# Fitting an antibody to a DUF4258 domain

How does an antibody grip a surface made largely of strands, where charged side chains lie among hydrophobic ones and backbone groups need hydrogen-bond partners? That is the problem posed by this site on a DUF4258 domain-containing protein from Phycisphaerae. All structures and outcomes here are model predictions, and none has been tested by experiment.

The target sequence: MNTNATRAHSTIRRCIEAERFRLSEHFAKRMDDRGLFWADVLAAIDAPTRFEPDGFDAASRARWIVEGPCADGAPIGIVCAIGRDDAGELTVFVTLYWER

The starting antibody Fv: VH: EVQLVESGPALVKPTQTLTLTCSFSGFSLSTDGVGVSWIRQPPGKALEWLALINYYDGKDYITYSSSLKTRLTISKDTSKSQVVLTMTNMDPVDTATYYCARTDLGTPGSGNTFDLWGRGTLVTVSS VL: QPVLTQPPSASGTPGQRVTISCSGSSSNIDYLPVSWYQQVPGTAPKLLIYGNNKRASGVPDRFSGSKSATSASLAISGLQSEDEADYYCAAWYAEGELSAVFGGGTKLTVL

Predicted starting complex, target first:
């Protein structure tokens, strides 16, 4: 990963550790539809096979794609956005998909 | 069918205000991650992005080129499927073809794109 | 504010491979997805490449994109006379507010 990707990855992990994150309604629905749990999301974030910038979302937050294995090893993709609010850095989990 | 069409005056005098309308069909500005940008191109010169209006979760987001933001206003009329750009204090250097373009801010893995363009409208600013 | 720098012109003969570079101010290009637009003279631009290396619908396989840490590149293999056009790279960035920037454009001539 390049320097910007490493910083983004660290920011996402810090946001998770600090409970400074939100799941969009769409993300929560995609988890439920696919039988995925939060542990699956964490597994992919902890050991990503790809970590790439994806521009900006409609609220001007930097968007990232994280691909990695879920808890049982099946590959998933996660789209998240890194923003800020009055309390500091915040990660929003936007959607997820099966990586293929 | 998805399309965008620009309309407005072909000739504007210096100091006047330009108003351009982008009429579009086949998509909605009430869809998350969908926007419309204005881009201009002086004759024989490079493309220059001017402004974006887009929609997310019940709220419109508007951004302007930093160098021109004091002169620009972008708005939309969702019921008419139109986006309007207003540019104040026109000058001969603002002579250009003005395009509106659909802007994709929502497709995962695409980054951000201008995925569909109008044909453009030439605006000449002359005394 | 980032600047995207392209060579002002490029040329090739039919059948050759041509590349067009797009260099950004240092750190911005390496983390910003780049898109490419083709503008045939007298027409509006059209999206050619998005997400650095993905072809838009209907774009022939002979168009490809790539990106390294400091630059993006558009490659056209099997050059054809209809490829004679202006080519622009673009990226979005945020320095306070979200903005888009285009490169200066490259005029491709097919000899």

Residues are numbered sequentially along each chain, without an antibody numbering scheme. Each design is built on the incumbent, the best design so far, and compared with it.

## The heavy-chain loops and the target's strands

Heavy-chain Thr107, in CDR-H3, only grazes the target's Asp54 and Arg63. Is threonine 107 to tyrosine deleterious to binding? Yes, it is predicted to be. The model finds no reliable pose, so the cause is uncertain, though the ring may be too bulky for this loop.

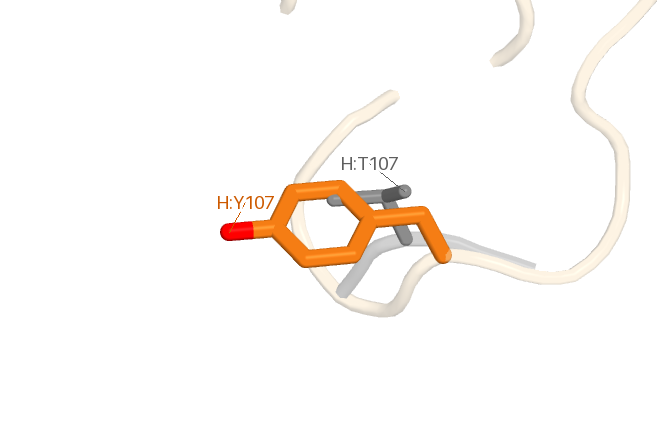
Heavy-chain threonine 107 to tyrosine, with the old side chain gray and the new one orange; target residues, blue in these close-ups, are too distant to appear. These views use one predicted model apiece and draw its polar contacts as dashes; a bond that most other predictions lack is treated as absent in the text.

In CDR-H2, heavy-chain Tyr56 rests on the target's Ala58, and Tyr61 on Ala58 and Ala59. Do tyrosine 56 to lysine and tyrosine 61 to isoleucine together make a weaker binder? No, predicted binding is about unchanged. Lys56 still meets Ala58, although it brings a positive charge near the target's Arg61, and Ile61 just brushes Ala58. Neither ring seems essential, but the starting design remains the incumbent.

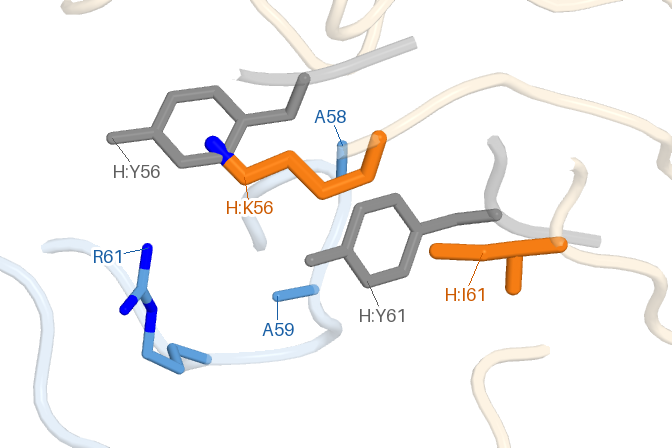
Heavy-chain tyrosine 56 to lysine and tyrosine 61 to isoleucine, with target Ala58, Ala59 and Arg61.

Back in CDR-H3, heavy-chain Gly111 hydrogen-bonds through its backbone to the target's Asp54 and Arg63. Is the glycine 111 to aspartate variant going to bind worse? Yes, far worse in the model, with no dependable pose. A backbone held this close probably leaves little room for a side chain, especially an acidic one beside Asp54.

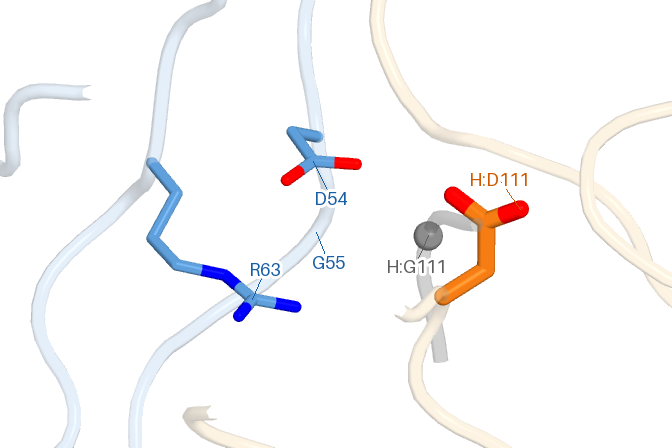
Heavy-chain glycine 111 to aspartate, with target Asp54, Gly55 and Arg63.

Heavy-chain Asn112 hydrogen-bonds to the backbone of the target's Phe56, while light-chain Asp30, in CDR-L1, bonds to the target's Asn4. If the incumbent acquires asparagine 112 to glutamine and aspartate 30 to glutamate, which way does binding move? Sharply downward, by prediction, and no credible pose emerges. Each side chain gains a methylene, which could push its polar group out of register, but the pair cannot tell us which matters.

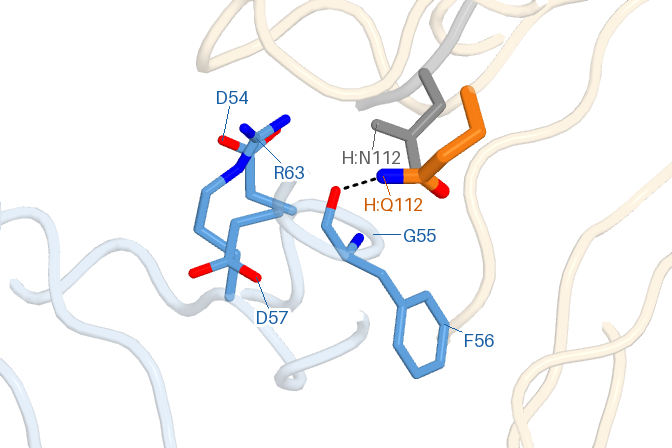
Heavy-chain asparagine 112 to glutamine, with target Asp54, Gly55, Phe56, Asp57 and Arg63.

## The contacts around Ala58, Phe56 and Asn4

Heavy-chain Asn54, in CDR-H2, lies against the target's Ala58. With asparagine 54 to threonine, would you call the result a stronger or weaker binder? Stronger, the model says, and it becomes the incumbent. Thr54 keeps that contact, while heavy-chain Leu105 loses its own with Ala58. Threonine's methyl group may suit an alanine neighbour, though the contacts do not really explain the gain.

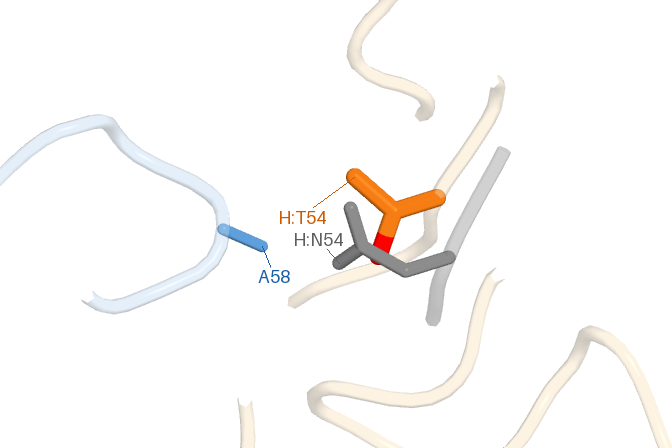
Heavy-chain asparagine 54 to threonine, with target Ala58.

Light-chain Tyr31 leans on the target's Asn4, and light-chain Glu97, in CDR-L3, skims the target's Ser60. Are tyrosine 31 to phenylalanine and glutamate 97 to serine deleterious? No, the pair is predicted to be neutral, and it is not kept. Both contacts persist, and heavy-chain Pro108 gains one with the target's Tyr97. The lost hydroxyl and charge apparently contribute little.

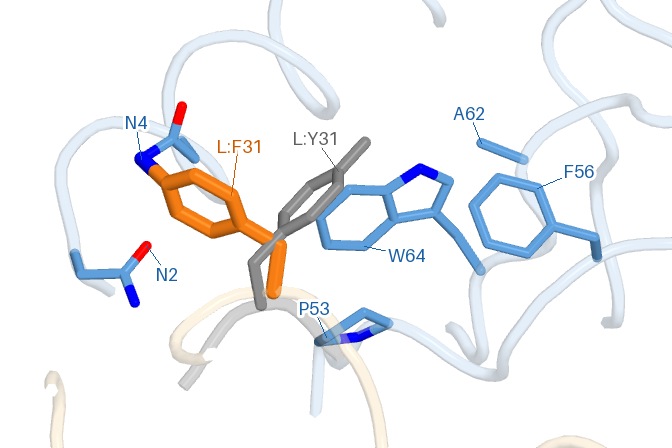
Light-chain tyrosine 31 to phenylalanine, with target Asn2, Asn4, Pro53, Phe56, Ala62 and Trp64.

Light-chain Tyr93, also in CDR-L3, makes only glancing contact with the target's Phe56. Does tyrosine 93 to histidine make a weaker binder? Yes, weaker by prediction. His93 has no lasting target contact, light-chain Leu32 and Ala94 leave Phe56, and light-chain Pro33 leaves the target's Gly55. New contacts, including heavy-chain Leu105 on Phe56, seem not to compensate. The larger, less polar ring may help organize the light-chain loops.

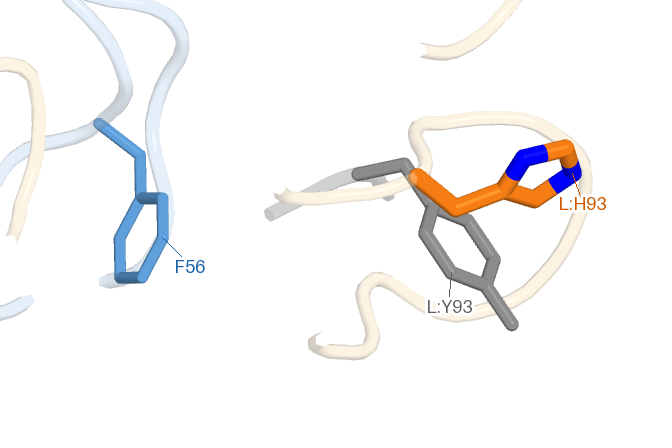
Light-chain tyrosine 93 to histidine, with target Phe56.

Light-chain Pro33, in CDR-L1, sits on the target's Asp54 and Gly55. Is the proline 33 to isoleucine variant going to bind worse? No, about equally in the model, so the incumbent stays. Ile33 meets the target's Pro53 instead, and light-chain Asp30 gains packing on Asn2 as Leu32 loses Phe56. This looks like an even trade.

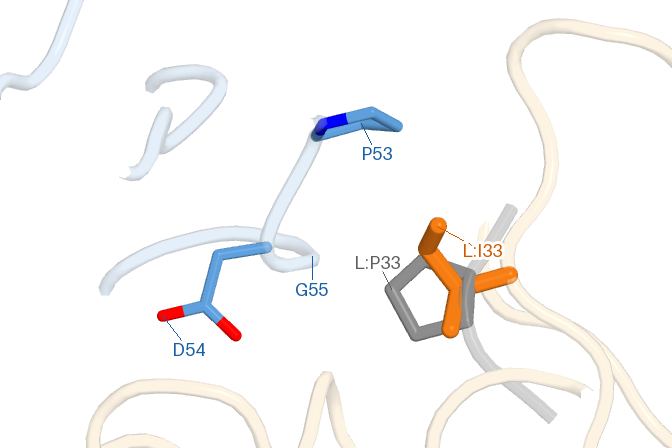
Light-chain proline 33 to isoleucine, with target Pro53, Asp54 and Gly55.

In the incumbent, heavy-chain Asn112 nestles against the target's Gly55 as well as bonding to the Phe56 backbone. Given asparagine 112 to tyrosine, which way does binding move? Far downward, the model predicts, and it cannot place the antibody with confidence. A long aromatic side chain probably cannot fit where the short amide makes its bond.

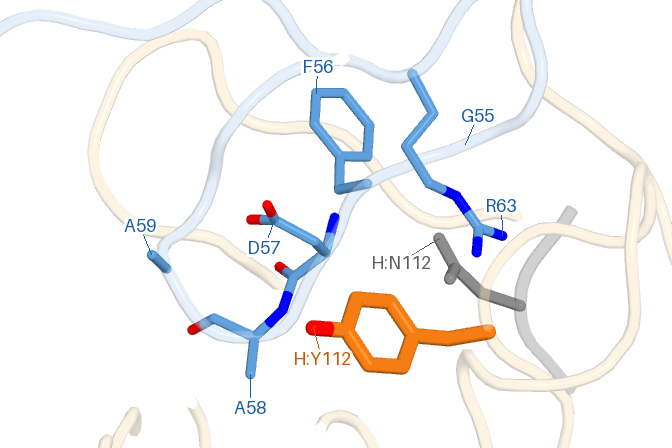
Heavy-chain asparagine 112 to tyrosine, laid onto the earlier design's pose, with target Gly55, Phe56, Asp57, Ala58, Ala59 and Arg63.

Heavy-chain Tyr55 grazes the target's Ala58, much as light-chain Tyr93 grazes Phe56. With tyrosine 55 to phenylalanine and tyrosine 93 to phenylalanine, is the binder stronger or weaker? Neither; its predicted binding is comparable, and the incumbent stands. Phe55 has no stable target contact, and Phe93 still brushes Phe56. Set beside the histidine result, this suggests that position 93 needs its ring more than its hydroxyl.

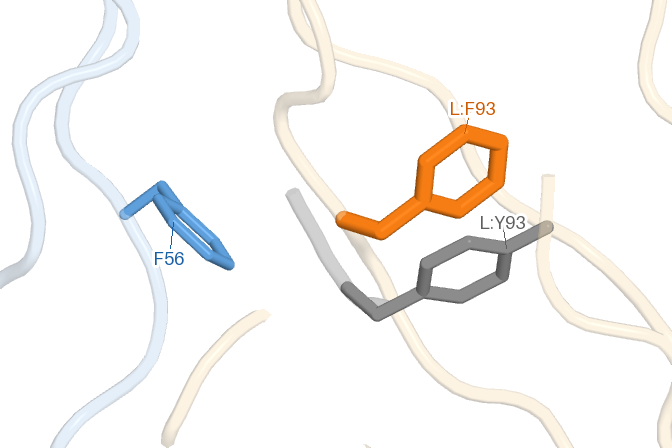
Light-chain tyrosine 93 to phenylalanine, with target Phe56.

## CDR-H3 and its light-chain neighbours

Heavy-chain Gly109 makes a backbone hydrogen bond to the target's Asp54, and light-chain Leu98, in CDR-L3, presses on Phe56. Are glycine 109 to leucine and leucine 98 to methionine deleterious? No, they are predicted to be highly advantageous, and both enter the incumbent. Leu109 keeps the bond and reaches the target's Ile65, Val79 and Tyr97, while Met98 touches Ser60 as well as Phe56. Light-chain Tyr31 and Pro33 also gain contact with Pro53. Covering a hydrophobic patch is a plausible source of the gain, although this design alone cannot divide the credit.

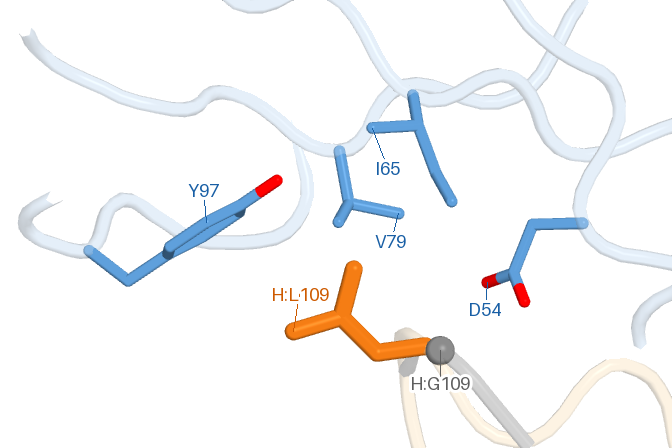
Heavy-chain glycine 109 to leucine, with target Asp54, Ile65, Val79 and Tyr97.

Heavy-chain Leu105 now lies on the target's Asp57 and Ala58, with a backbone bond to Arg63, and light-chain Tyr31 spans Asn4, Pro53 and Trp64. Do leucine 105 to isoleucine and tyrosine 31 to leucine make a weaker binder? Yes, predicted binding is weaker. Ile105 retains its contacts, whereas Leu31 loses Pro53. A broad ring may cover this surface better, consistent with the earlier tolerance of phenylalanine, but isoleucine's branching could also be responsible.

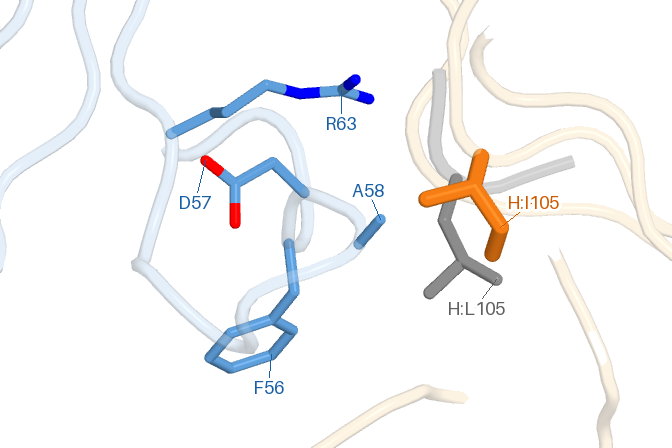
Heavy-chain leucine 105 to isoleucine, with target Phe56, Asp57, Ala58 and Arg63.

Heavy-chain Ser110 bonds through its backbone to the target's Asp54. Is the serine 110 to arginine variant going to bind worse? No, about equally by prediction, and it is not carried forward. The bond survives, no salt bridge appears, and heavy-chain Thr107 loses a backbone bond to Arg63. The side chain here seems to matter little.

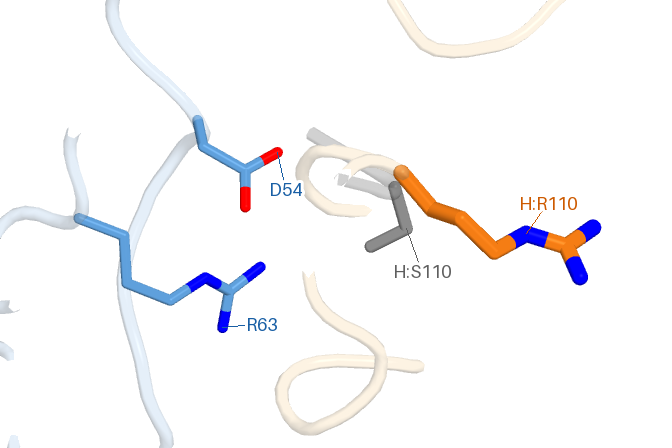
Heavy-chain serine 110 to arginine, with target Asp54 and Arg63.

## Across the heavy-chain loops and CDR-L3

Heavy-chain Tyr61 covers the target's Ala58 and Ala59, and light-chain Trp92 packs against Phe56. If the incumbent acquires tyrosine 61 to threonine and tryptophan 92 to phenylalanine, which way does binding move? Upward in the model, giving a new incumbent. Thr61 hydrogen-bonds to the Ala58 backbone, heavy-chain Tyr56 settles onto both alanines, and Phe92 only skims Phe56. A small hydroxyl side chain may offer what isoleucine at 61 could not, but neither substitution is tested alone.

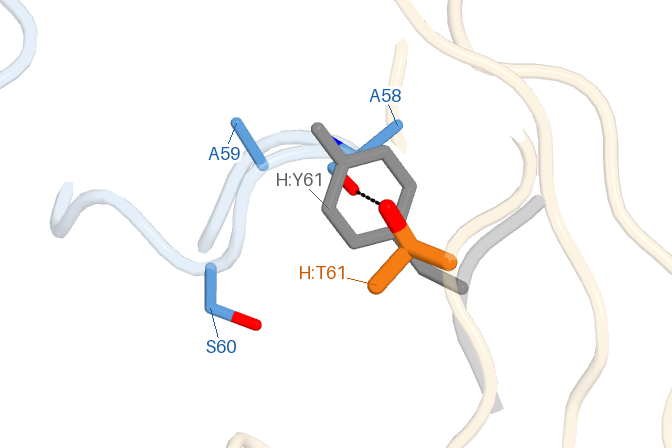
Heavy-chain tyrosine 61 to threonine, with target Ala58, Ala59 and Ser60.

Heavy-chain Leu109 bonds to the target's Asp54 and contacts Ile65, Val79 and Tyr97. With leucine 109 to glycine, is the binder stronger or weaker? Weaker, by prediction. The backbone bond remains, but all three packing contacts vanish, and light-chain Tyr31 loses Pro53 and Trp64. This reversal isolates the leucine and suggests that its hydrophobic packing supplies at least part of the earlier gain.

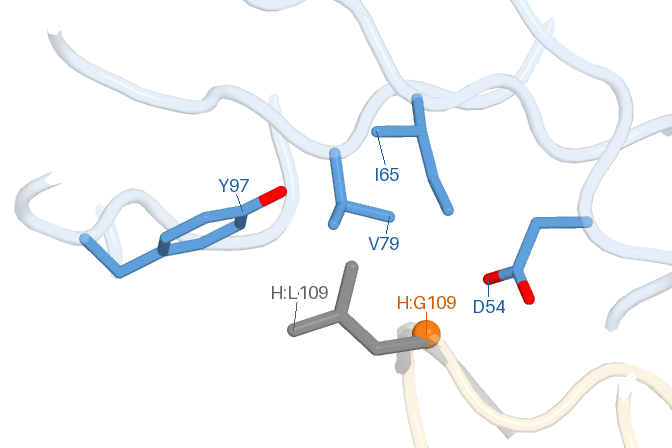
Heavy-chain leucine 109 to glycine, with target Asp54, Ile65, Val79 and Tyr97.

Heavy-chain Gly33, in CDR-H1, scarcely reaches the target's Ala58, and light-chain Tyr93 sits at the fringe of Phe56. Are glycine 33 to leucine and tyrosine 93 to leucine deleterious? Yes, according to the model, so neither is kept. Leu33 grazes the target's Val94 and Thr95, and Leu93 still brushes Phe56. Despite gains elsewhere, heavy-chain Thr61 and Thr107 lose their hydrogen bonds. Either the added bulk or the missing ring could be shifting the loops.

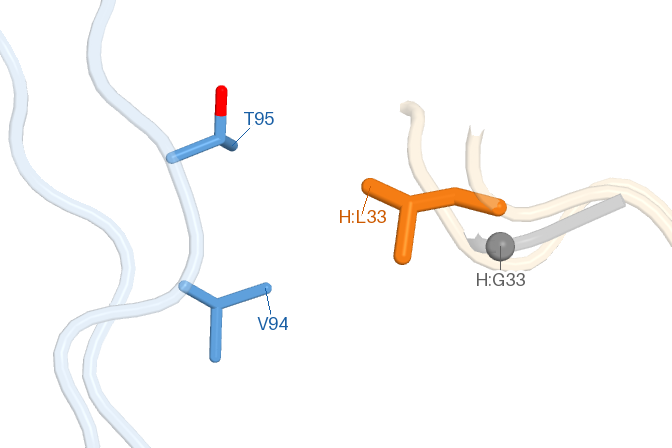
Heavy-chain glycine 33 to leucine, with the old binder laid onto the new pose and target Val94 and Thr95 drawn.

Heavy-chain Asn112 now touches the target's Gly55 and Phe56 and still bonds to the Phe56 backbone. Does asparagine 112 to threonine make a weaker binder? Yes, far weaker by prediction, with no trustworthy pose. Since glutamine, in its pair, and tyrosine fare similarly, the site probably demands asparagine's particular reach and amide geometry.

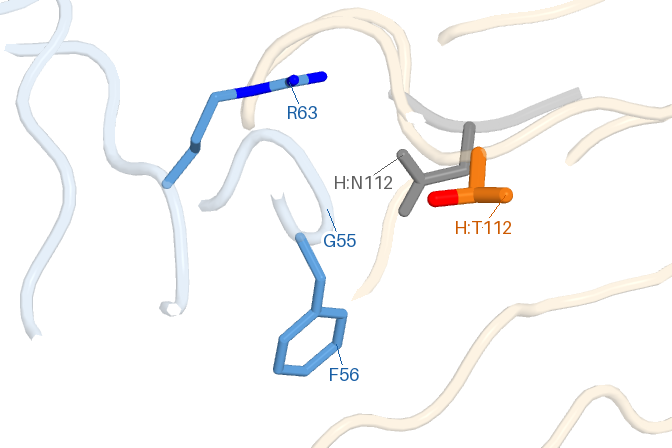
Heavy-chain asparagine 112 to threonine, laid onto the earlier design's pose, with target Gly55, Phe56 and Arg63.

## What the target wants

The best design carries heavy-chain Thr54, Thr61 and Leu109 with light-chain Phe92 and Met98. It is predicted to bind far better than the starting design, with a confidently modelled interface.

Its sequence: VH: EVQLVESGPALVKPTQTLTLTCSFSGFSLSTDGVGVSWIRQPPGKALEWLALITYYDGKDTITYSSSLKTRLTISKDTSKSQVVLTMTNMDPVDTATYYCARTDLGTPLSGNTFDLWGRGTLVTVSS VL: QPVLTQPPSASGTPGQRVTISCSGSSSNIDYLPVSWYQQVPGTAPKLLIYGNNKRASGVPDRFSGSKSATSASLAISGLQSEDEADYYCAAFYAEGEMSAVFGGGTKLTVL

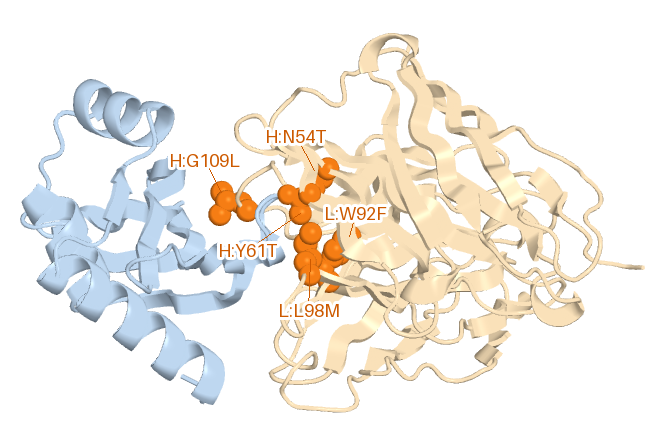
The whole final complex, with the target pale blue, the binder pale orange and the side chains that differ from the start as orange spheres.

The predictions favor a CDR-H3 whose backbone bonds to the target's Asp54 and Arg63. In the heavy chain, they favor glycine at 111, asparagine at 112 to meet the Phe56 backbone, and leucine at 109 to cover Ile65, Val79 and Tyr97. Beside the target's Ala58, they favor threonine at heavy-chain 54 and, on paired evidence, at 61.

In the light chain, the predictions lean toward phenylalanine or tyrosine at 31 and 93, and nonpolar side chains at 32, 94 and 98 around the target's Phe56. Heavy-chain 110 and light-chain 33 appear more forgiving. The changes to avoid are tyrosine at heavy-chain 107, aspartate at 111, histidine at light-chain 93, and any of the replacements tried for heavy-chain Asn112.